Fitting a nanobody to a mixed polar and hydrophobic surface

Covering an oily patch on a protein is favorable, but covering a polar group costs energy unless a new partner replaces the water it loses. The largely helical site considered here poses both problems, with methionine, leucine and aromatic rings lying beside histidines and amides. It belongs to a putative transcriptional regulator from Gammaproteobacteria, and the binder is a nanobody. All structures and binding effects described here are computed, and none has been measured.

The target sequence, possibly one domain of the protein: MSWDALRHCHSVYIFGVGSSGITALDMKHKLMRIGLRGDAVSNNHFMYMQATLLKAGDVAMGVSHSGTSPETVHSLRLARQAGATTVAITHNLGSPLCEEGRFFA

The starting nanobody: QVKLEESGGGLVQAGRSLRLSCAASEHLSRFKLLGWFRQAPGKERESVAVIDVGDGSTSYADSVKGRFTISRDNAKKTLYLQMNSLKPEDTAVYYCAALRYDGDFSMSWGQGTQVTVSS

Folding the sequences together gives this model.
Amino acid sequence: MSWDALRHCHSVYIFGVGSSGITALDMKHKLMRIGLRGDAVSNNHFMYMQATLLKAGDVAMGVSHSGTSPETVHSLRLARQAGATTVAITHNLGSPLCEEGRFFA
Amino acid sequence: QVKLEESGGGLVQAGRSLRLSCAASEHLSRFKLLGWFRQAPGKERESVAVIDVGDGSTSYADSVKGRFTISRDNAKKTLYLQMNSLKPEDTAVYYCAALRYDGDFSMSWGQGTQVTVSS
């Protein structure tokens, strides 16, 4: 998903823990430069809770190098169940994170 | 369906304290996370405080750290929010929320209780 494609969503939330939390913060700063609403969330409790507040028109991105971080996988599942468009950002296409985040054109 | 009922809101002077309660219709052990959210006029609903039912760990929004304390009483099926050193910017409707995981995630919300902090 390109940064330009994100300009039309209501908000973007990026979930990641540990080093993936740093990646999430970097992505937030890039989104701010193109005027998008949202945040990067790296606290596991707030990741879950923020995910439940999302709705159709929102985008949730889950960042996990392994694709197996339980907090990130669960948060992306919650976001999907809440109606958000979910994106998995990982090096491991066979991972649990990729079961929760997809973008269908 | 789980029912959550908040109480303890009201009008209070800045610097004072207030304790919110949230009575649940089920044992608290049935939930993964319990939390308090708030929504000020014209703003998005935001997480304030969360407690993990399994390990008891807590998280707080930066704006309330050191002033608010989340706690629970399992015997009374009640979640609490102790709010000390209240500020006008704490004025909001406060919501109790419970996250369940039983193969799928589901969130239950209370109706909200108004907290108004005057100068």

Numbering runs sequentially along each chain, without an antibody scheme. At the start, the nanobody's CDR1 and CDR2 loops gather around target His45, CDR3 reaches target His74 and Leu78, and framework residues help cover target Met49 and Leu53. Each design mutates the baseline, the best nanobody so far.

1. p.Asp52Ala + p.Ser59Gly is predicted to bind much more weakly. In CDR2, Asp52 only grazes target His45, while Ser59 hydrogen-bonds to target Asn43 and His45. Neither replacement has a polar side chain, which may leave those partners unsatisfied, but the variant has no reliable modelled pose to confirm this.

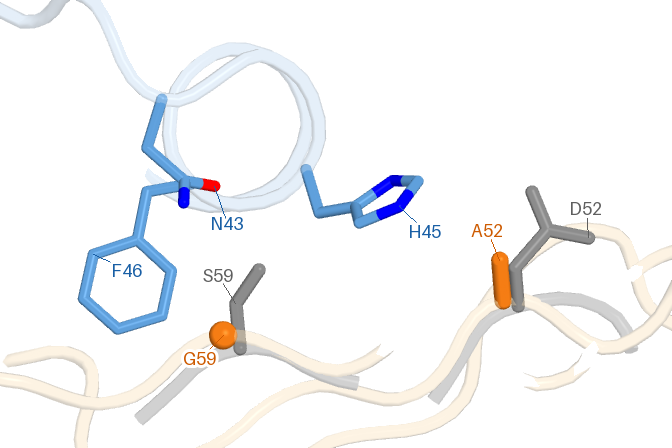
p.Ser59Gly and p.Asp52Ala beside target Asn43, His45 and Phe46, with old side chains in gray, new ones in orange and target residues in blue. Only one of the repeated predictions is pictured each time, with dashes for its possible hydrogen bonds; a bond that most other predictions lack is treated as absent in the text.

2. p.Val50Tyr + p.Asp55Asn + p.Phe105Tyr is expected to be a far weaker binder. In the baseline, CDR2's Val50 rests against target His45, Phe46 and Met49, Asp55 has no lasting contact, and CDR3's Phe105 lies on target His74, Arg77 and Leu78. The variant's placement is uncertain, and no single mutation can be blamed.

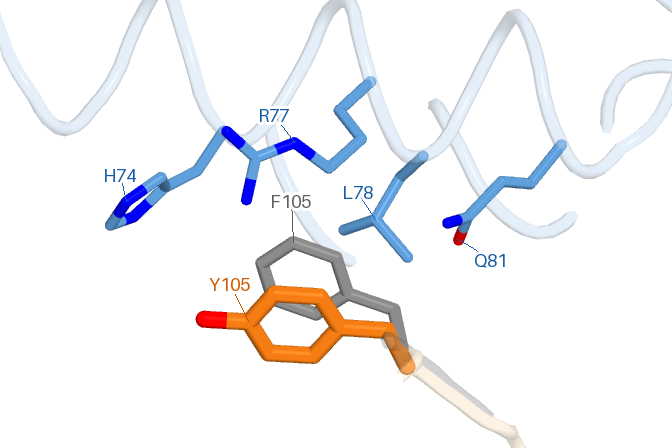
p.Phe105Tyr laid onto the baseline pose, near target His74, Arg77, Leu78 and Gln81.

3. p.Asp52Lys + p.Met107Gln is expected to reduce affinity sharply. The first mutation reverses a charge near target His45. The second puts an amide where CDR3's Met107 covers target Met49 and Thr52. Either could be costly, and no dependable pose emerges.

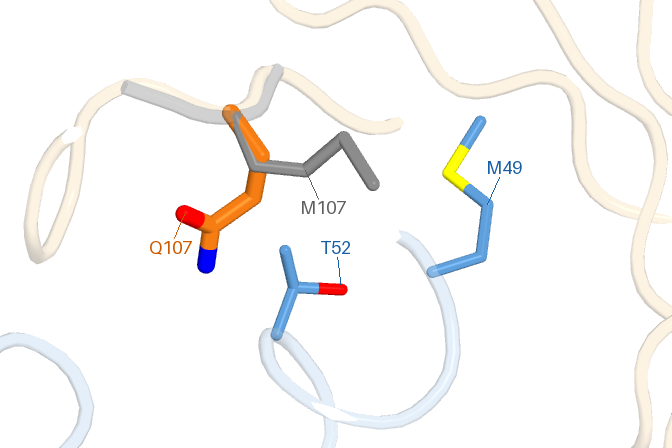
p.Met107Gln laid onto the baseline pose, beside target Met49 and Thr52.

4. With p.Ser57Asp, the nanobody is predicted to bind more weakly. Ser57 in CDR2 hydrogen-bonds to target His45. A carboxylate is larger and harder to strip of water than a hydroxyl, so it may fit poorly here, although its contacts cannot be assigned.

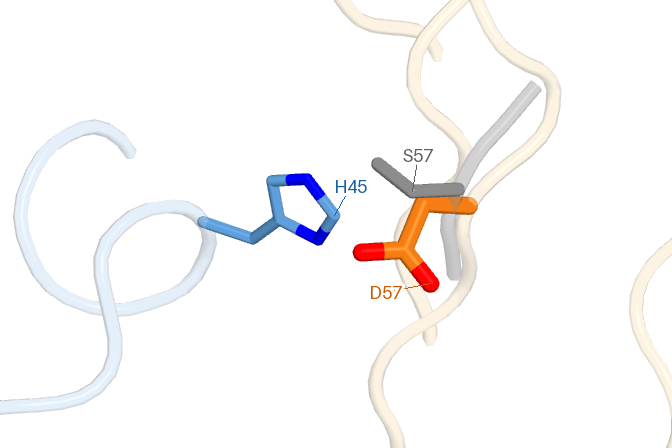
p.Ser57Asp next to target His45.

5. p.Val50Asp + p.Leu99Tyr is expected to be a much weaker binder. Val50's nonpolar contact with target Phe46 and Met49 is a plausible place for a charge to do harm. However, CDR3's Leu99, which touches target Leu78, grows at the same time, and the resulting complex is unresolved.

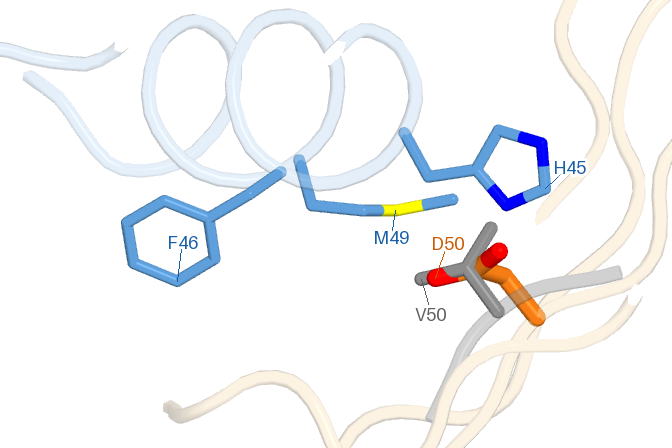
p.Val50Asp among target His45, Phe46 and Met49.

6. For p.Leu33Tyr + p.Ser57Asp + p.Ser59Thr, predicted affinity falls steeply. CDR1's Leu33 sits against target His45 and Tyr48, and both serines hydrogen-bond to that histidine. No trustworthy pose remains. The loss exceeds that from Asp57 alone, suggesting that extra bulk at 33 or 59 adds to the cost.

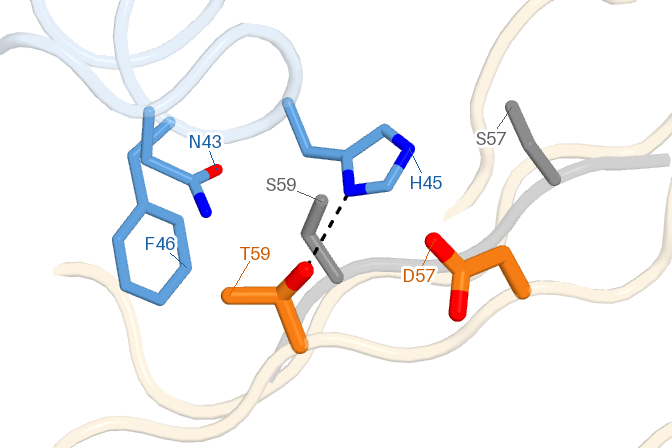
p.Ser59Thr and p.Ser57Asp near target Asn43, His45 and Phe46.

7. p.Phe31Ser + p.Lys32His + p.Phe105Tyr is predicted to bind more weakly. In CDR1, Phe31 has no persistent target contact, while Lys32 leans on target Tyr48. Tyr105 adds a hydroxyl to the ring beside target Leu78. With the variant's position in doubt, the contacts do not identify a cause.

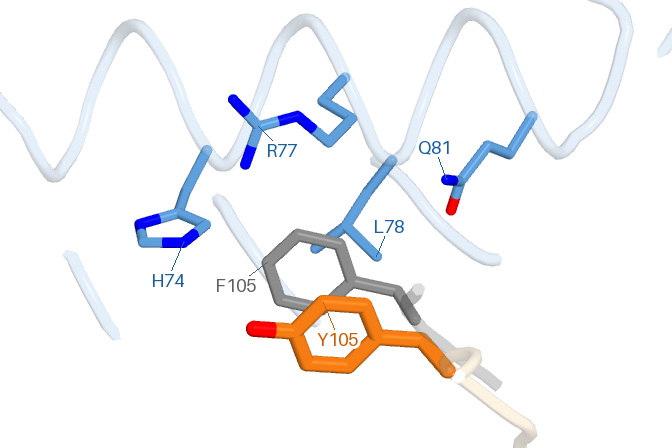
p.Phe105Tyr with target His74, Arg77, Leu78 and Gln81.

8. p.Phe105His is expected to reduce affinity greatly. Phe105 spreads across target His74, Arg77 and Leu78, whereas the histidine variant cannot be placed with confidence. This isolated mutation suggests that a smaller, more polar ring covers the patch poorly.

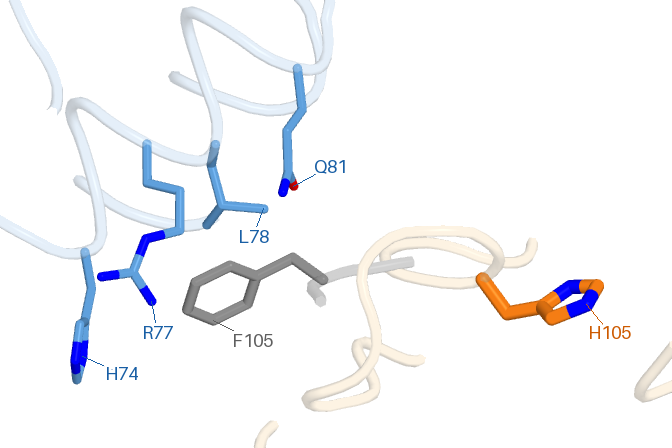
p.Phe105His laid onto the baseline pose, facing target His74, Arg77, Leu78 and Gln81.

9. p.Ser59Asp leaves predicted affinity essentially unchanged. Like serine, aspartate hydrogen-bonds to target Asn43 and His45 and touches Phe46, so it seems to do the same job. Binder Leu33 also picks up target Met49, without evident benefit. The starting nanobody remains the baseline.

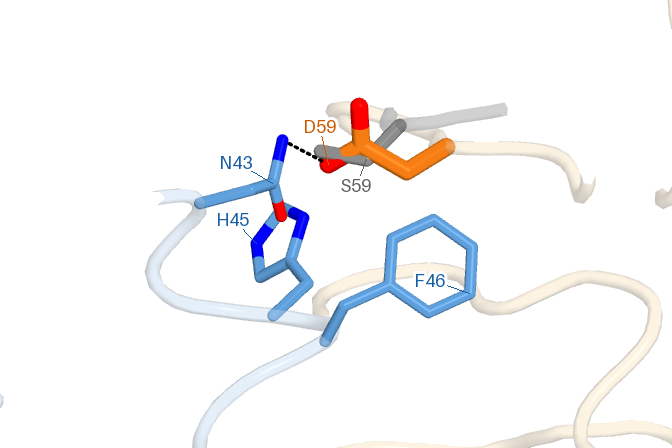
p.Ser59Asp beside target Asn43, His45 and Phe46.

10. p.Lys32Arg + p.Ser57Arg + p.Leu99Gln is predicted to bind far more weakly. Long, charged arginines replace the residues touching target Tyr48 and His45, and an amide replaces the leucine against target Leu78. Crowding or lost hydrophobic contact could be responsible, but there is no credible pose to inspect.

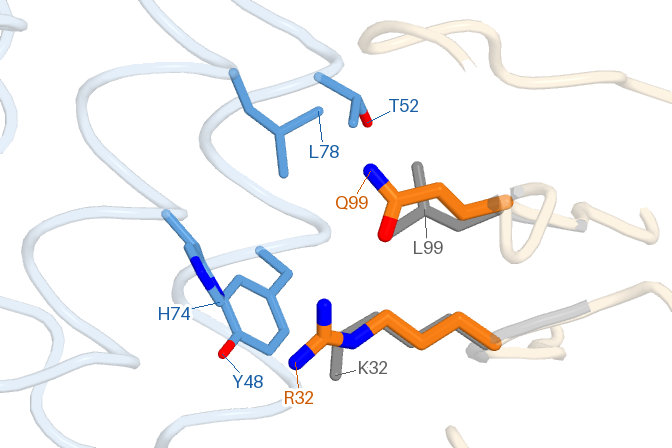
p.Lys32Arg and p.Leu99Gln laid onto the baseline pose, with target Tyr48, Thr52, His74 and Leu78.

11. p.Leu33Val + p.Val50Tyr is expected to be a much stronger binder, and becomes the baseline. The pose shifts. Position 33 leaves target Tyr48 for His45, Phe46 and Met49, the residues Val50 used to touch, while Tyr50 covers Phe46 and Met49. Binder Asp52 now hydrogen-bonds to target Asn43 and His45, and binder Lys32 moves from Tyr48 to His45. Binder Ser57 loses its hydrogen bond, and framework Ser47 lets go of target Phe46. Since design 2 also contains Tyr50, the smaller residue at 33 may be what makes room for the ring, though neither mutation is tested alone.

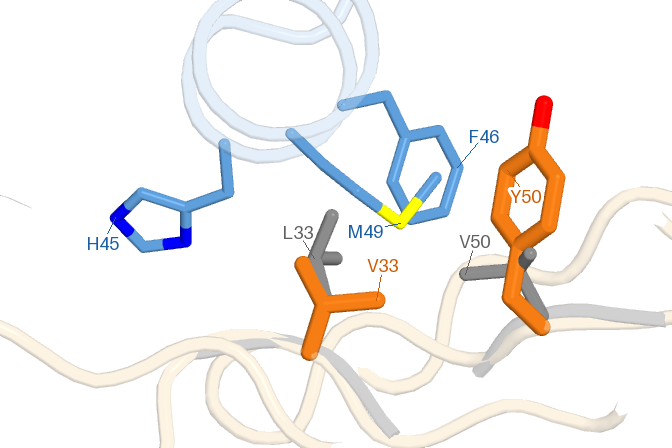
p.Leu33Val and p.Val50Tyr at target His45, Phe46 and Met49, with the old binder laid onto the new pose.

12. p.Ile51Gln + p.Asp52Glu is expected to reduce affinity severely. CDR2's Ile51 merely brushes target Phe46, but Asp52 now supplies hydrogen bonds to target Asn43 and His45. Glutamate keeps the charge and may overreach, while glutamine could disturb the nanobody's own packing. The uncertain pose leaves both possibilities open.

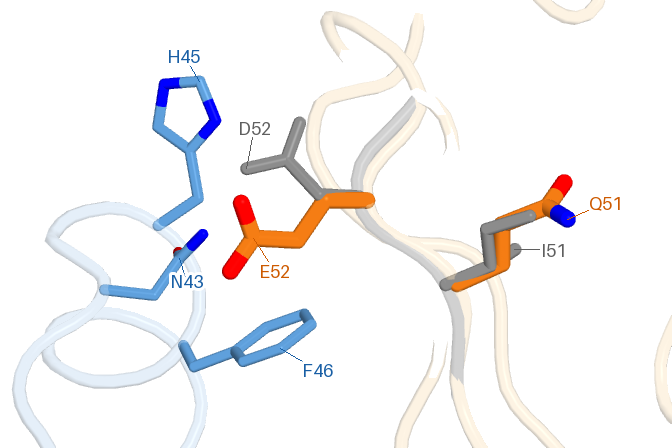
p.Asp52Glu and p.Ile51Gln laid onto the baseline pose, near target Asn43, His45 and Phe46.

13. p.Val33Ile + p.Tyr50Leu + p.Asp104Lys is expected to be a far weaker binder. It reshapes both residues on target Phe46 and Met49, and removes the CDR3 carboxylate that hydrogen-bonds to target His74 in this baseline. No convincing complex forms in the model, and the three effects cannot be separated.

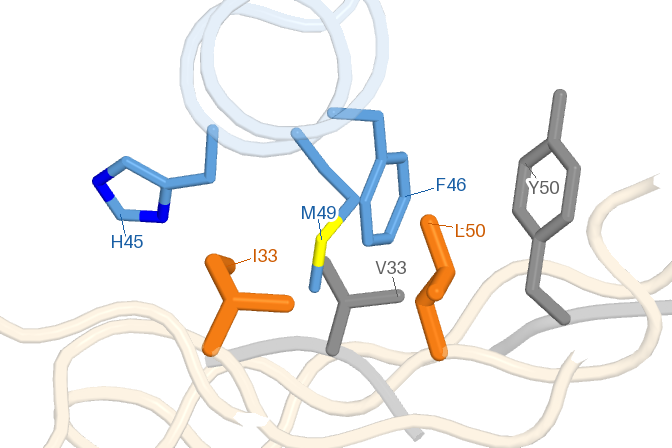
p.Val33Ile and p.Tyr50Leu against target His45, Phe46 and Met49.

14. With p.Val33Met, the nanobody is predicted to bind much more weakly. Val33 nestles against target His45, Phe46 and Met49, while methionine yields no reliable placement. Both are hydrophobic, so length and shape are the likelier problem, consistent with the other larger residues tried here.

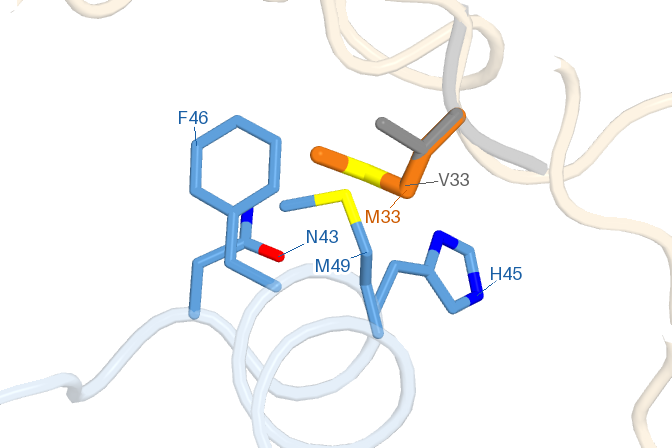
p.Val33Met laid onto the baseline pose, with target Asn43, His45, Phe46 and Met49.

15. p.Ser59Phe is expected to enhance affinity, and is carried into the baseline. In the shifted pose, Ser59 no longer has hydrogen bonds to the target to lose, and only skims target Phe46. Phenylalanine lightly touches target Asp39 and Phe46, contacts too slight to explain the gain.

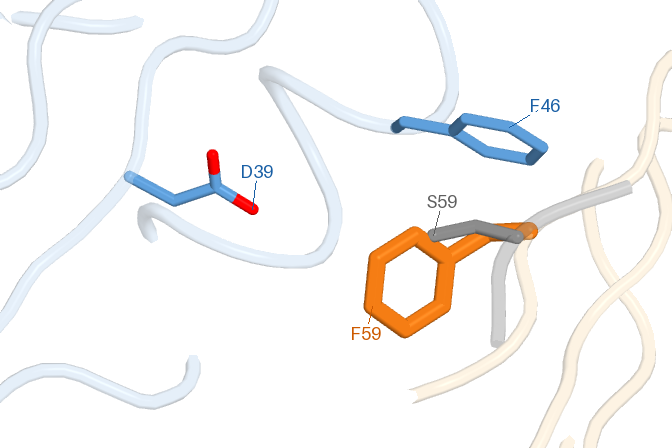
p.Ser59Phe near target Asp39 and Phe46.

16. p.Tyr50Ile is predicted to bind more weakly. Isoleucine still meets target Phe46 and Met49, but binder Ser57 loses its contact with Phe46. Alongside Val33, a broad aromatic ring probably fills this space better than a branched side chain.

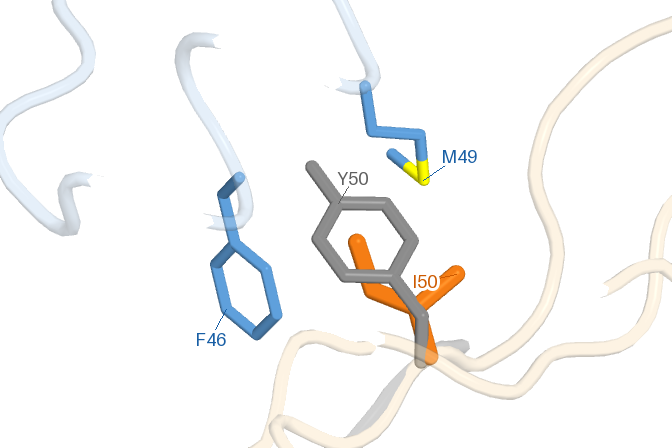
p.Tyr50Ile against target Phe46 and Met49.

17. p.Lys32Ser + p.Gly54Asp + p.Phe105Tyr is expected to be a stronger binder, and becomes the baseline. Ser32 keeps lysine's contact with target His45, and CDR2's Asp54 reaches that histidine where glycine had no steady contact. Tyr105 retains phenylalanine's current partners, target Tyr48, His74 and Leu78. Trading positive charge for negative near the histidine may help, but no mutation is isolated. Tyr105 also appears in designs 2 and 7, so its value may depend on its surroundings.

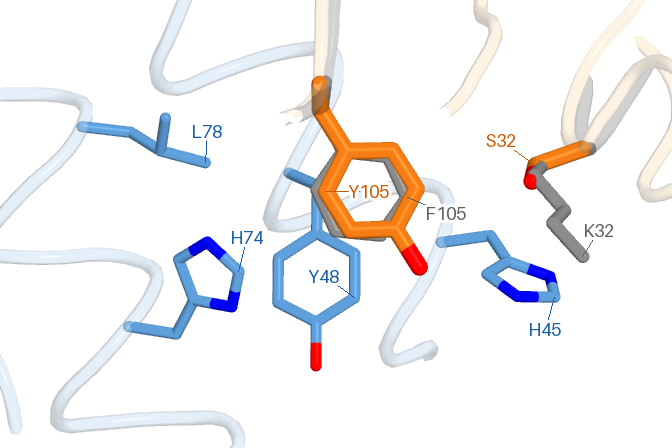
p.Phe105Tyr and p.Lys32Ser with target His45, Tyr48, His74 and Leu78.

Design 17 is the best overall, with a confidently modelled interface and much tighter predicted binding than the start. It carries p.Lys32Ser + p.Leu33Val + p.Val50Tyr + p.Gly54Asp + p.Ser59Phe + p.Phe105Tyr.

Its sequence: QVKLEESGGGLVQAGRSLRLSCAASEHLSRFSVLGWFRQAPGKERESVAYIDVDDGSTFYADSVKGRFTISRDNAKKTLYLQMNSLKPEDTAVYYCAALRYDGDYSMSWGQGTQVTVSS

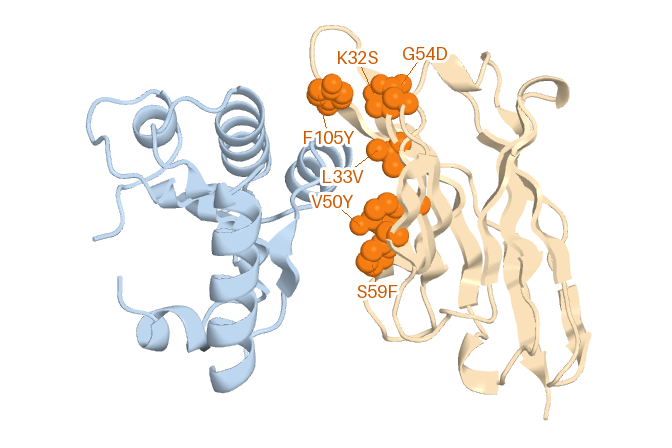
The final complex, with the target in pale blue, the binder in pale orange and side chains that differ from the start as orange spheres.

For this target, the predictions favor a closely fitted hydrophobic center with short polar side chains beside it. Target Phe46 and Met49 are best covered by a small valine at binder position 33 paired with tyrosine at 50. Binder Phe37, Leu99, Met107 and Trp109 extend the nonpolar cover across target Tyr48, Met49 and Leu53. Position 105 suits phenylalanine or, in the final setting, tyrosine against target Tyr48, His74 and Leu78. Phenylalanine is also favored at peripheral position 59.

On the polar side, the preferred model has binder Asp52 hydrogen-bonding to target Asn43 and His45, with Ser32 and Asp54 flanking the histidine. Binder Asp104 hydrogen-bonds to target His74, and framework Glu44 pairs with target His10 and Lys55, though that pairing is never tested by mutation.

The clearest things to avoid, by prediction, are methionine at 33, isoleucine in place of Tyr50, histidine at 105 and, at least in the starting pose, aspartate at 57. Charge at 50, polar replacements at 99 or 107, and changes to Asp52 also look unfavorable, but only on the evidence of combined mutations.